Side-chain choices for a minibinder against the toxin CcdB

This site on the bacterial toxin CcdB poses a mixed chemical problem. Leucines and phenylalanines offer greasy surface to bury, but they lie among loops whose backbone and polar side chains need hydrogen-bond partners once water is displaced.

The target sequence is: MSRLNVFKNPDGAGYLLDVQADLLDHLNTRVVVPLLPLNDAPLPAKTLNPVFELEGESVAMVTQFLAAVPASLLRTPVTTLEARRGDITAALDLLFHGF

The starting binder, 83 residues long, is: SNETPEEEQDKYFAFAQVAADYLQAVKNGDTIMAERFKALLKRWALRPGAVKYFRMVVLAYKDDPELYRLLKGILDEAERELQ

Folding the sequences together gives this model.
């Protein structure tokens, strides 16, 4: 299991972004953040909820909805967001430490 | 101490989004998520220079007394801690 891999949500709506450190790959759970389809009203300059293009679709990282899920839920990643690590780190920093 | 308009807007929208999430969690009876969002709003508001953005969000609800009261309660807690 590797940090910043993206998995399809088992319910078929959006994706799950794995944000758990690789050091913790042995645990039965992973901390994930939902990536949800972006509606037609995108918000400008939003650090908390960065937007990514995945499989031809715009999705928002809904950082404040992070959750722990069973590791078995995360099967084959569809892609990685490693190239967007800076935006993801900034969102998580805002969530945990504030401005 | 001088922020760009974009930085100020970003902070305002972060508070606005989590405030809306809090109100929705309350409406849904999801006390665990409501407590998470309340704690997040307070923790952010305690950062230097940040409470004014939360205050702006609360004032945007002034025409909805029930929602205003819920958010104002959180703002008052944060402002007491800042004193």
């Amino acid at each position: 299991m590797s940090r910043l891999n993206v998995f399809k949500n088992p319910d078929g709506a959006g994706y799950l972004l794995d944000v758990q450190a690789d050091l913790l790959d042995h645990l039965n759970t992973r901390v994930v953040v939902p990536l949800l389809p972006l509606n037609d009203a995108p918000l400008p300059a939003k650090t908390l909820n960065p937007v990514f293009e995945l499989e031809g679709e715009s999705v928002a990282m809904v950082t404040q909805f992070l959750a722990a899920v069973p590791a078995s839920l995360l099967r084959t990643p569809v892609t990685t967001l490693e190239a967007r690590r800076g935006d993801i780190t900034a969102a998580l920093d805002l969530l945990f430490h504030g401005f | 101490s001088n922020e760009t308009p974009e930085e100020e807007q970003d902070k305002y929208f972060a508070f606005a989004q989590v405030a809306a999430d809090y109100l929705q969690a309350v409406k849904n009876g999801d006390t665990i998520m409501a407590e998470r969002f309340k704690a997040l709003l307070k923790r952010w508001a305690l950062r230097p220079g940040a409470v004014k953005y939360f205050r702006m969000v609360v004032l945007a609800y002034k025409d909805d007394p029930e929602l205003y009261r819920l958010l104002k309660g959180i703002l008052d807690e944060a402002e007491r801690e800042l004193q």

All structures and binding outcomes here are computed predictions, not measurements. Each design makes one substitution in the incumbent, meaning the best binder so far.

With D10E, the binder likely ranks far below the incumbent. D10, in the binder's first helix, rests against target K46 and T47 and hydrogen-bonds to both the backbone and side chain of T47. The variant has no reliable pose. Glutamate keeps the charge, so its extra methylene may carry the carboxylate past those partners.

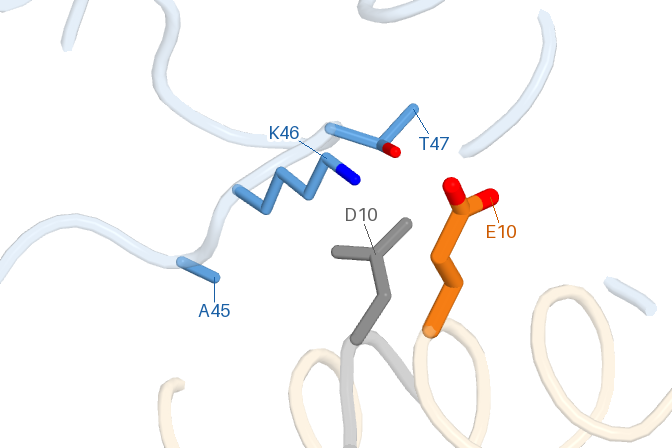
D10E is shown with the old side chain in gray, the new one in orange, and target A45, K46 and T47 in blue. Dashes in these pictures mark polar contacts in a single prediction; some don't hold up in repeat predictions, and the text doesn't count them.

A14G is predicted to be very unfavorable for binding. The methyl of A14, on the first helix, touches target F99, and without it the binder cannot be placed confidently. Glycine probably costs both that packing and some helix stability.

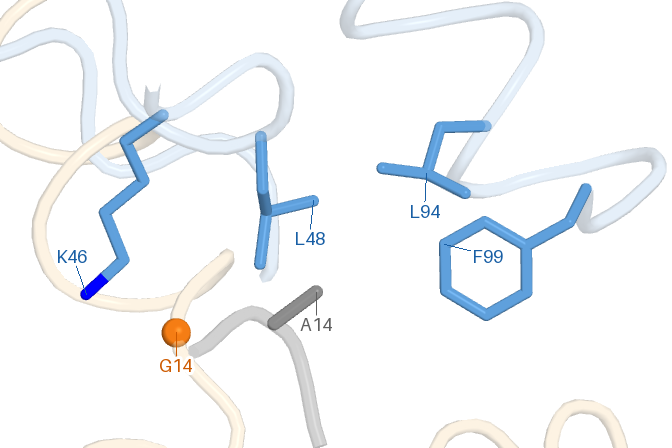
A14G is overlaid on the incumbent's pose near target L48, L94 and F99.

L40Y presumably makes the binder much inferior to the incumbent. L40, in the binder's second helix, lies against target L95. Tyrosine gives no trustworthy complex, perhaps because its rigid ring and hydroxyl fit poorly at this aliphatic contact.

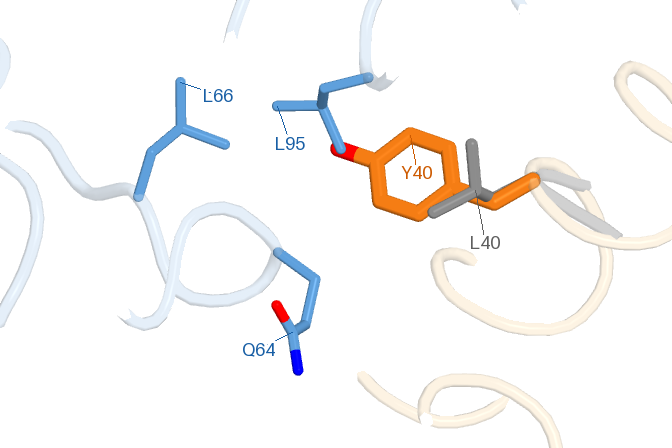
L40Y is overlaid on the incumbent's pose beside target Q64, L66 and L95.

With Q17W, predicted binding falls far below the incumbent's. Q17, on the first helix, only grazes target L43, K46, N49 and Q64. Tryptophan leaves the docking uncertain, which suggests that this partly polar space cannot take an indole.

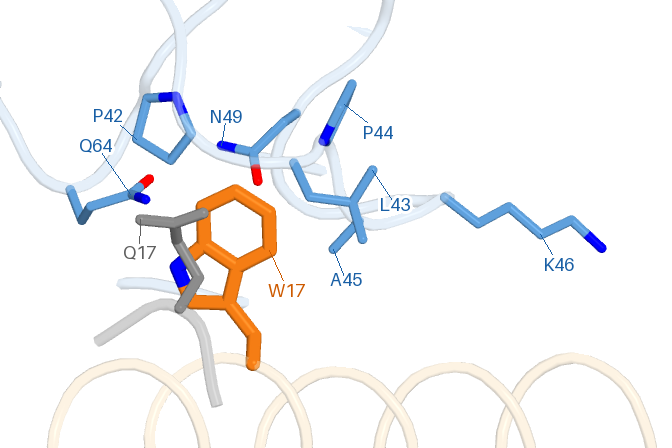
Q17W appears with the target's P42 to K46 stretch, N49 and Q64.

M33I is computed to be unfavorable for binding. M33, on the second helix, leans on target F65, while the variant has no dependable pose. Flexible methionine may follow the ring in a way that shorter, branched isoleucine cannot.

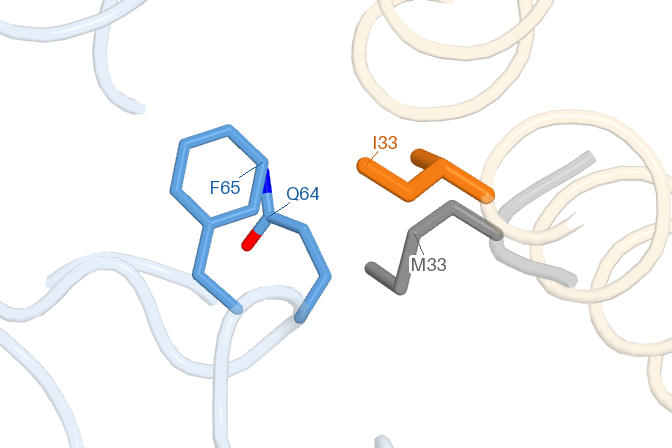
M33I is shown beside target Q64 and F65.

L40I presumably leaves the binder far inferior to the incumbent. Leucine meets target L95, but the isoleucine variant is not placed with confidence. The two residues are isomers, so shape seems to matter in this background.

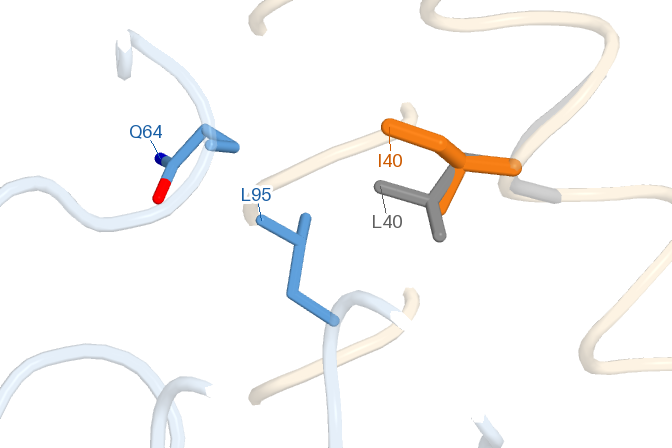
L40I is superimposed on the incumbent's pose near target Q64 and L95.

With D10Q, the binder likely ranks far beneath the incumbent. The aspartate's hydrogen bonds to target T47 give way to an uncertain pose. Glutamine is both longer and neutral, and either change could spoil the fit to that loop.

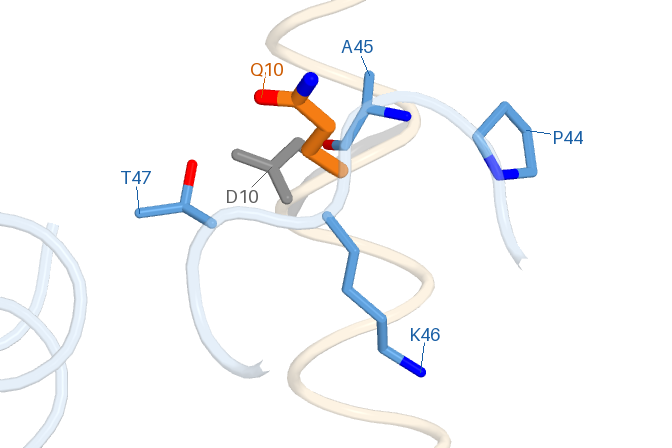
D10Q is overlaid on the incumbent's pose along target P44 to T47.

L40W is expected to be strongly unfavorable for binding. No convincing complex replaces the one in which leucine touches target L95. As with tyrosine, aromatic bulk plausibly holds the second helix off the target.

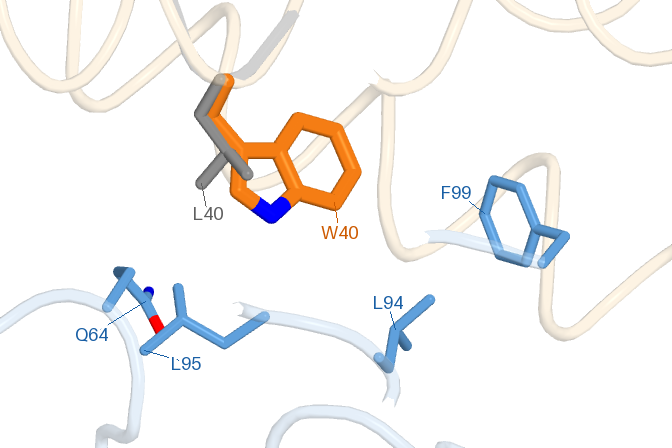
L40W is superimposed on the incumbent's pose among target Q64, L94, L95 and F99.

D21M presumably makes a far poorer binder than the incumbent. D21, on the first helix, hydrogen-bonds to target Q64 and touches target F65. The variant's placement is unresolved, but methionine is longer and a poor hydrogen-bond partner, which may explain the loss.

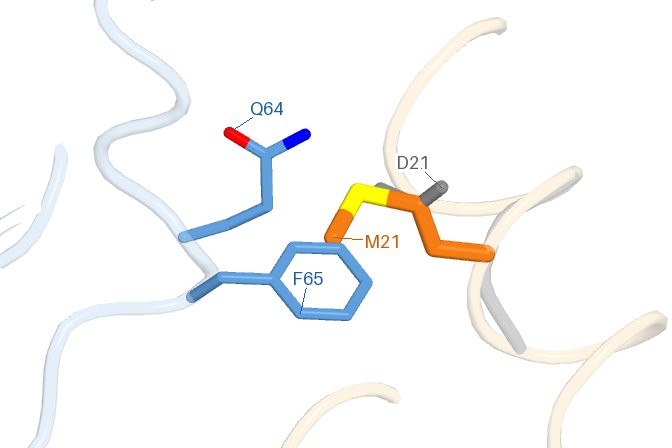
D21M is overlaid on the incumbent's pose next to target Q64 and F65.

With D10H, modelled binding drops far below the incumbent's. Where aspartate grips target T47, histidine yields no reliable arrangement. Taken with glutamate and glutamine, this suggests that the loop wants a short carboxylate.

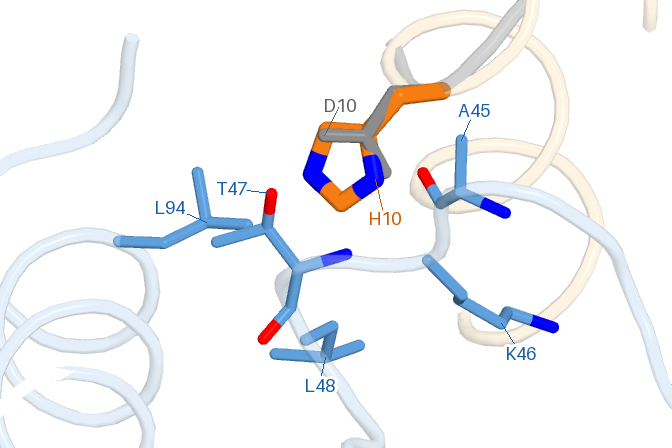
D10H is superimposed on the incumbent's pose near target A45 to L48 and L94.

D21S is predicted to be favorable for binding. Serine keeps both the hydrogen bond to target Q64 and the contact with target F65. Elsewhere, binder D10 and Q17 gain hydrogen bonds to the backbone of target K46 and P42, respectively, and binder F13 picks up target A45. In exchange, D10 loses its packing against target K46 and T47, and binder W44 loses target G98. A smaller polar residue may let the helix settle differently against the loop. This design becomes the incumbent.

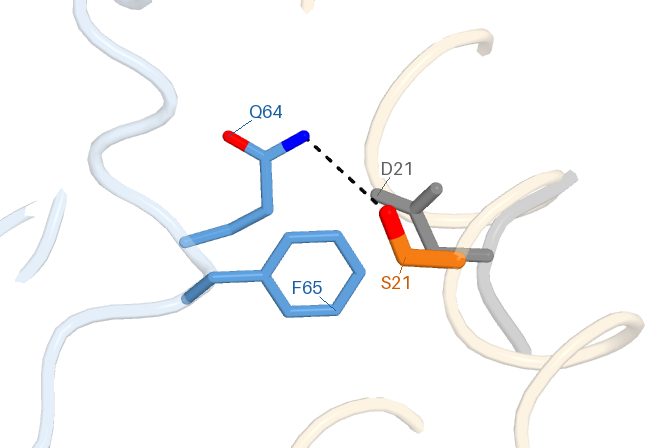
D21S is shown with target Q64 and F65.

L40I, now made alongside S21, presumably makes the binder superior to the incumbent. Isoleucine keeps leucine's contact with target L95, and binder W44 regains target G98. The same substitution fares far worse alongside D21, so its value depends on position 21, perhaps through a small shift in how the binder sits. I40 is carried forward with S21.

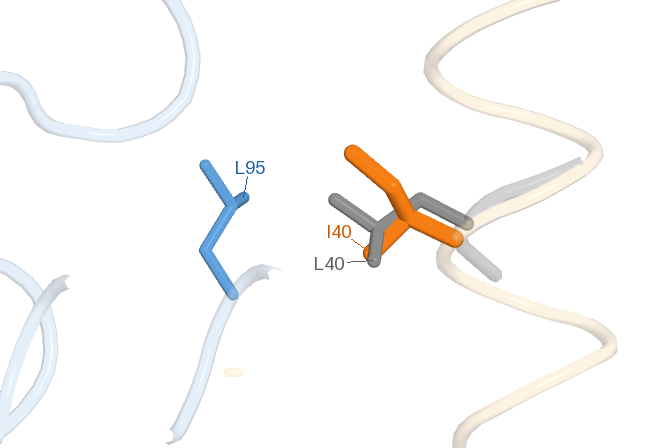
L40I is shown against target L95.

With M33Q, the binder likely ranks below the incumbent. Methionine's contact with target F65 disappears, glutamine finds no lasting partner, and binder R36 loses its hydrogen bond to the backbone of target L66. Together with M33I, this points to a need for both reach and nonpolar character.

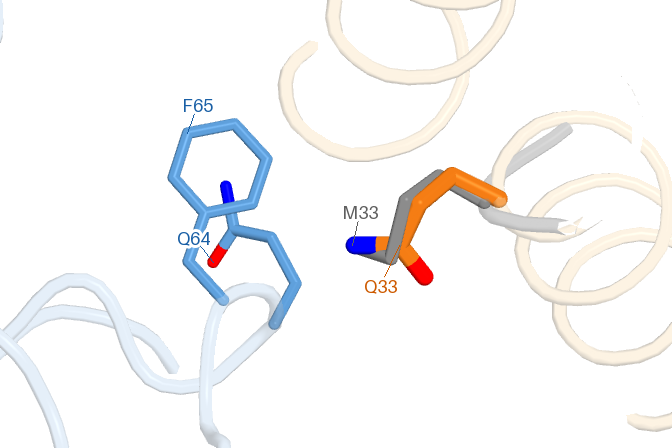
M33Q appears beside target Q64 and F65.

Q17S is computed to be unfavorable for binding. In the incumbent, Q17 hydrogen-bonds to the backbone of target L43 and to target Q64. Serine keeps Q64 and adds target N49 but loses the backbone bond, apparently a poor trade.

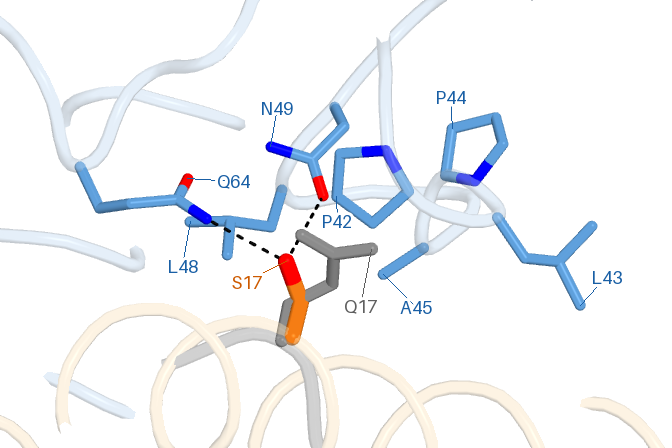
Q17S is shown among target residues including L43, N49 and Q64.

Q17A presumably makes the binder inferior to the incumbent. Alanine gives up both of glutamine's hydrogen bonds and merely brushes target L43, L48, N49 and Q64. It probably fits while leaving nearby polar groups without a partner.

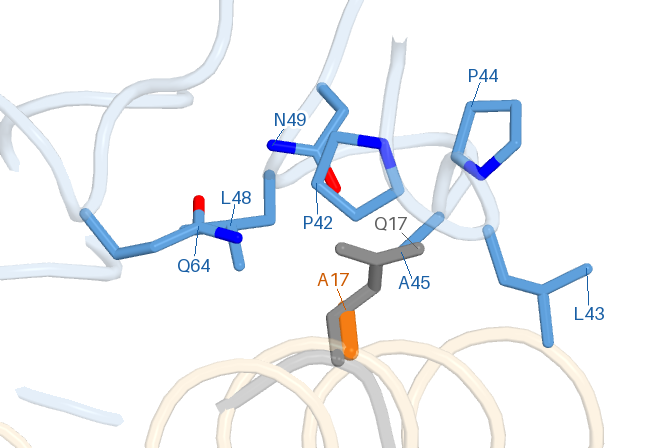
Q17A appears with target P42 to A45, L48, N49 and Q64.

With R47S, predicted binding ranks far below the incumbent's. R47, in a binder loop, lies against target G98 and hydrogen-bonds to the backbone of target F99. The serine variant has no credible pose. Since F99 ends the target chain, arginine's length and positive charge may suit the terminal carboxylate.

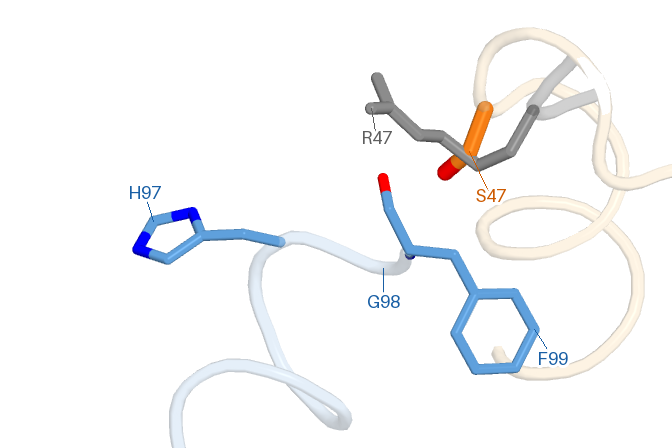
R47S is shown near target H97, G98 and F99.

Q17I is expected to be highly unfavorable for binding. Isoleucine cannot reproduce glutamine's hydrogen bonds to target L43 and Q64, and the docking becomes uncertain. Alanine also lacks those bonds at a lower cost, so branched bulk probably adds a penalty.

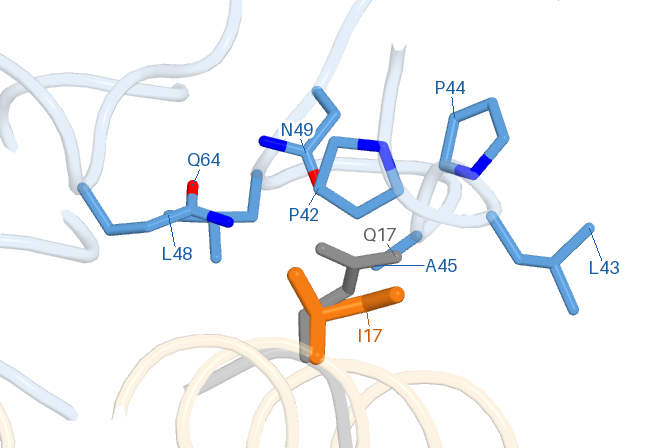
Q17I is drawn with target residues including P42, L43, N49 and Q64.

I40M presumably makes the binder much inferior to the incumbent. Isoleucine sits against target L95, whereas methionine gives no dependable complex. Hydrophobicity alone seems insufficient, and a compact, branched shape may be needed.

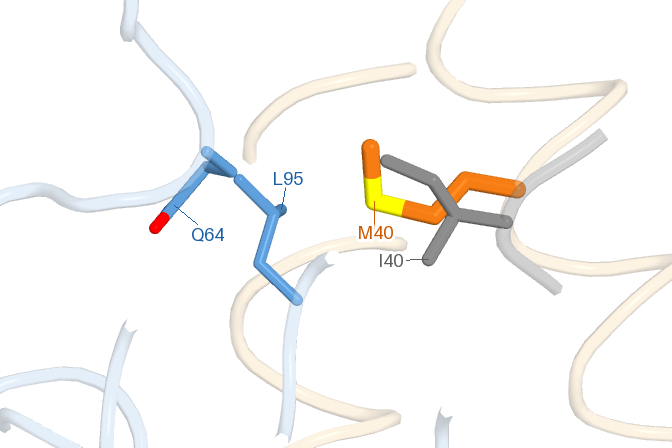
I40M is shown beside target Q64 and L95.

With F13D, the binder likely ranks above the incumbent. Position 13, on the first helix, touches target A45 as either phenylalanine or aspartate, so the contacts do not explain the gain. Attraction to nearby target K46 is conceivable, although no salt bridge appears. D13 is kept.

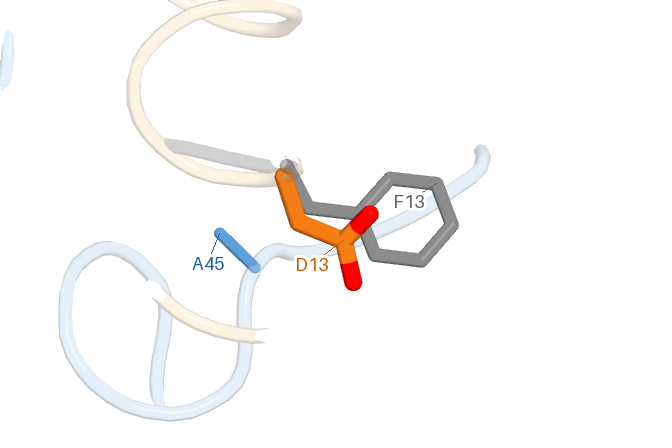
F13D is shown next to target A45.

The best design overall combines D21S, L40I and F13D. It has a confidently modelled interface and ranks far above the start in predicted binding.

Its sequence is: SNETPEEEQDKYDAFAQVAASYLQAVKNGDTIMAERFKAILKRWALRPGAVKYFRMVVLAYKDDPELYRLLKGILDEAERELQ

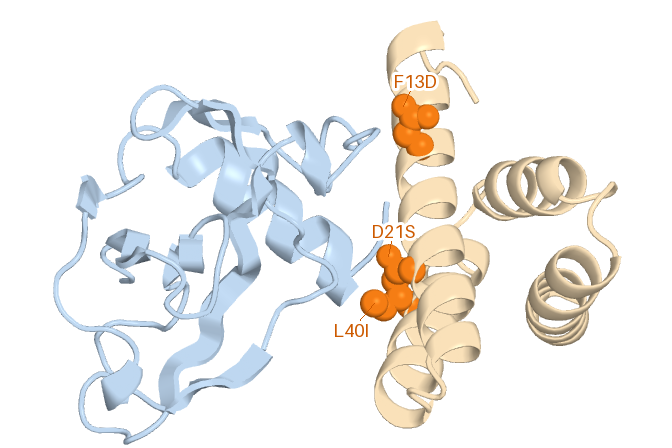
The whole final complex has the target in pale blue and the binder in pale orange, with side chains that differ from the start as orange spheres.

Along the binder's first helix, the predictions favor polar side chains of the right length. A short carboxylate at D10 engages target K46 and T47, the amide of Q17 reaches the backbone of target P42 and L43 as well as Q64, and a small hydroxyl at S21 also bonds to target Q64. Aspartate is preferred to phenylalanine at position 13, and A14 supplies a methyl against target F99.

Further along the binder, they favor flexible, nonpolar M33 on target F65, branched I40 on target L95 provided S21 is present, and long, cationic R47 at the target's C terminus. Binder K11, F15, R36, F37, R43 and W44 also form the modelled interface, though no substitution tests them. The choices predicted to hurt are longer or bulkier residues at binder position 10, glycine at 14, shortened or bulky hydrophobic side chains at 17, methionine at 21, isoleucine or glutamine at 33, aromatics or methionine at 40, and serine at 47.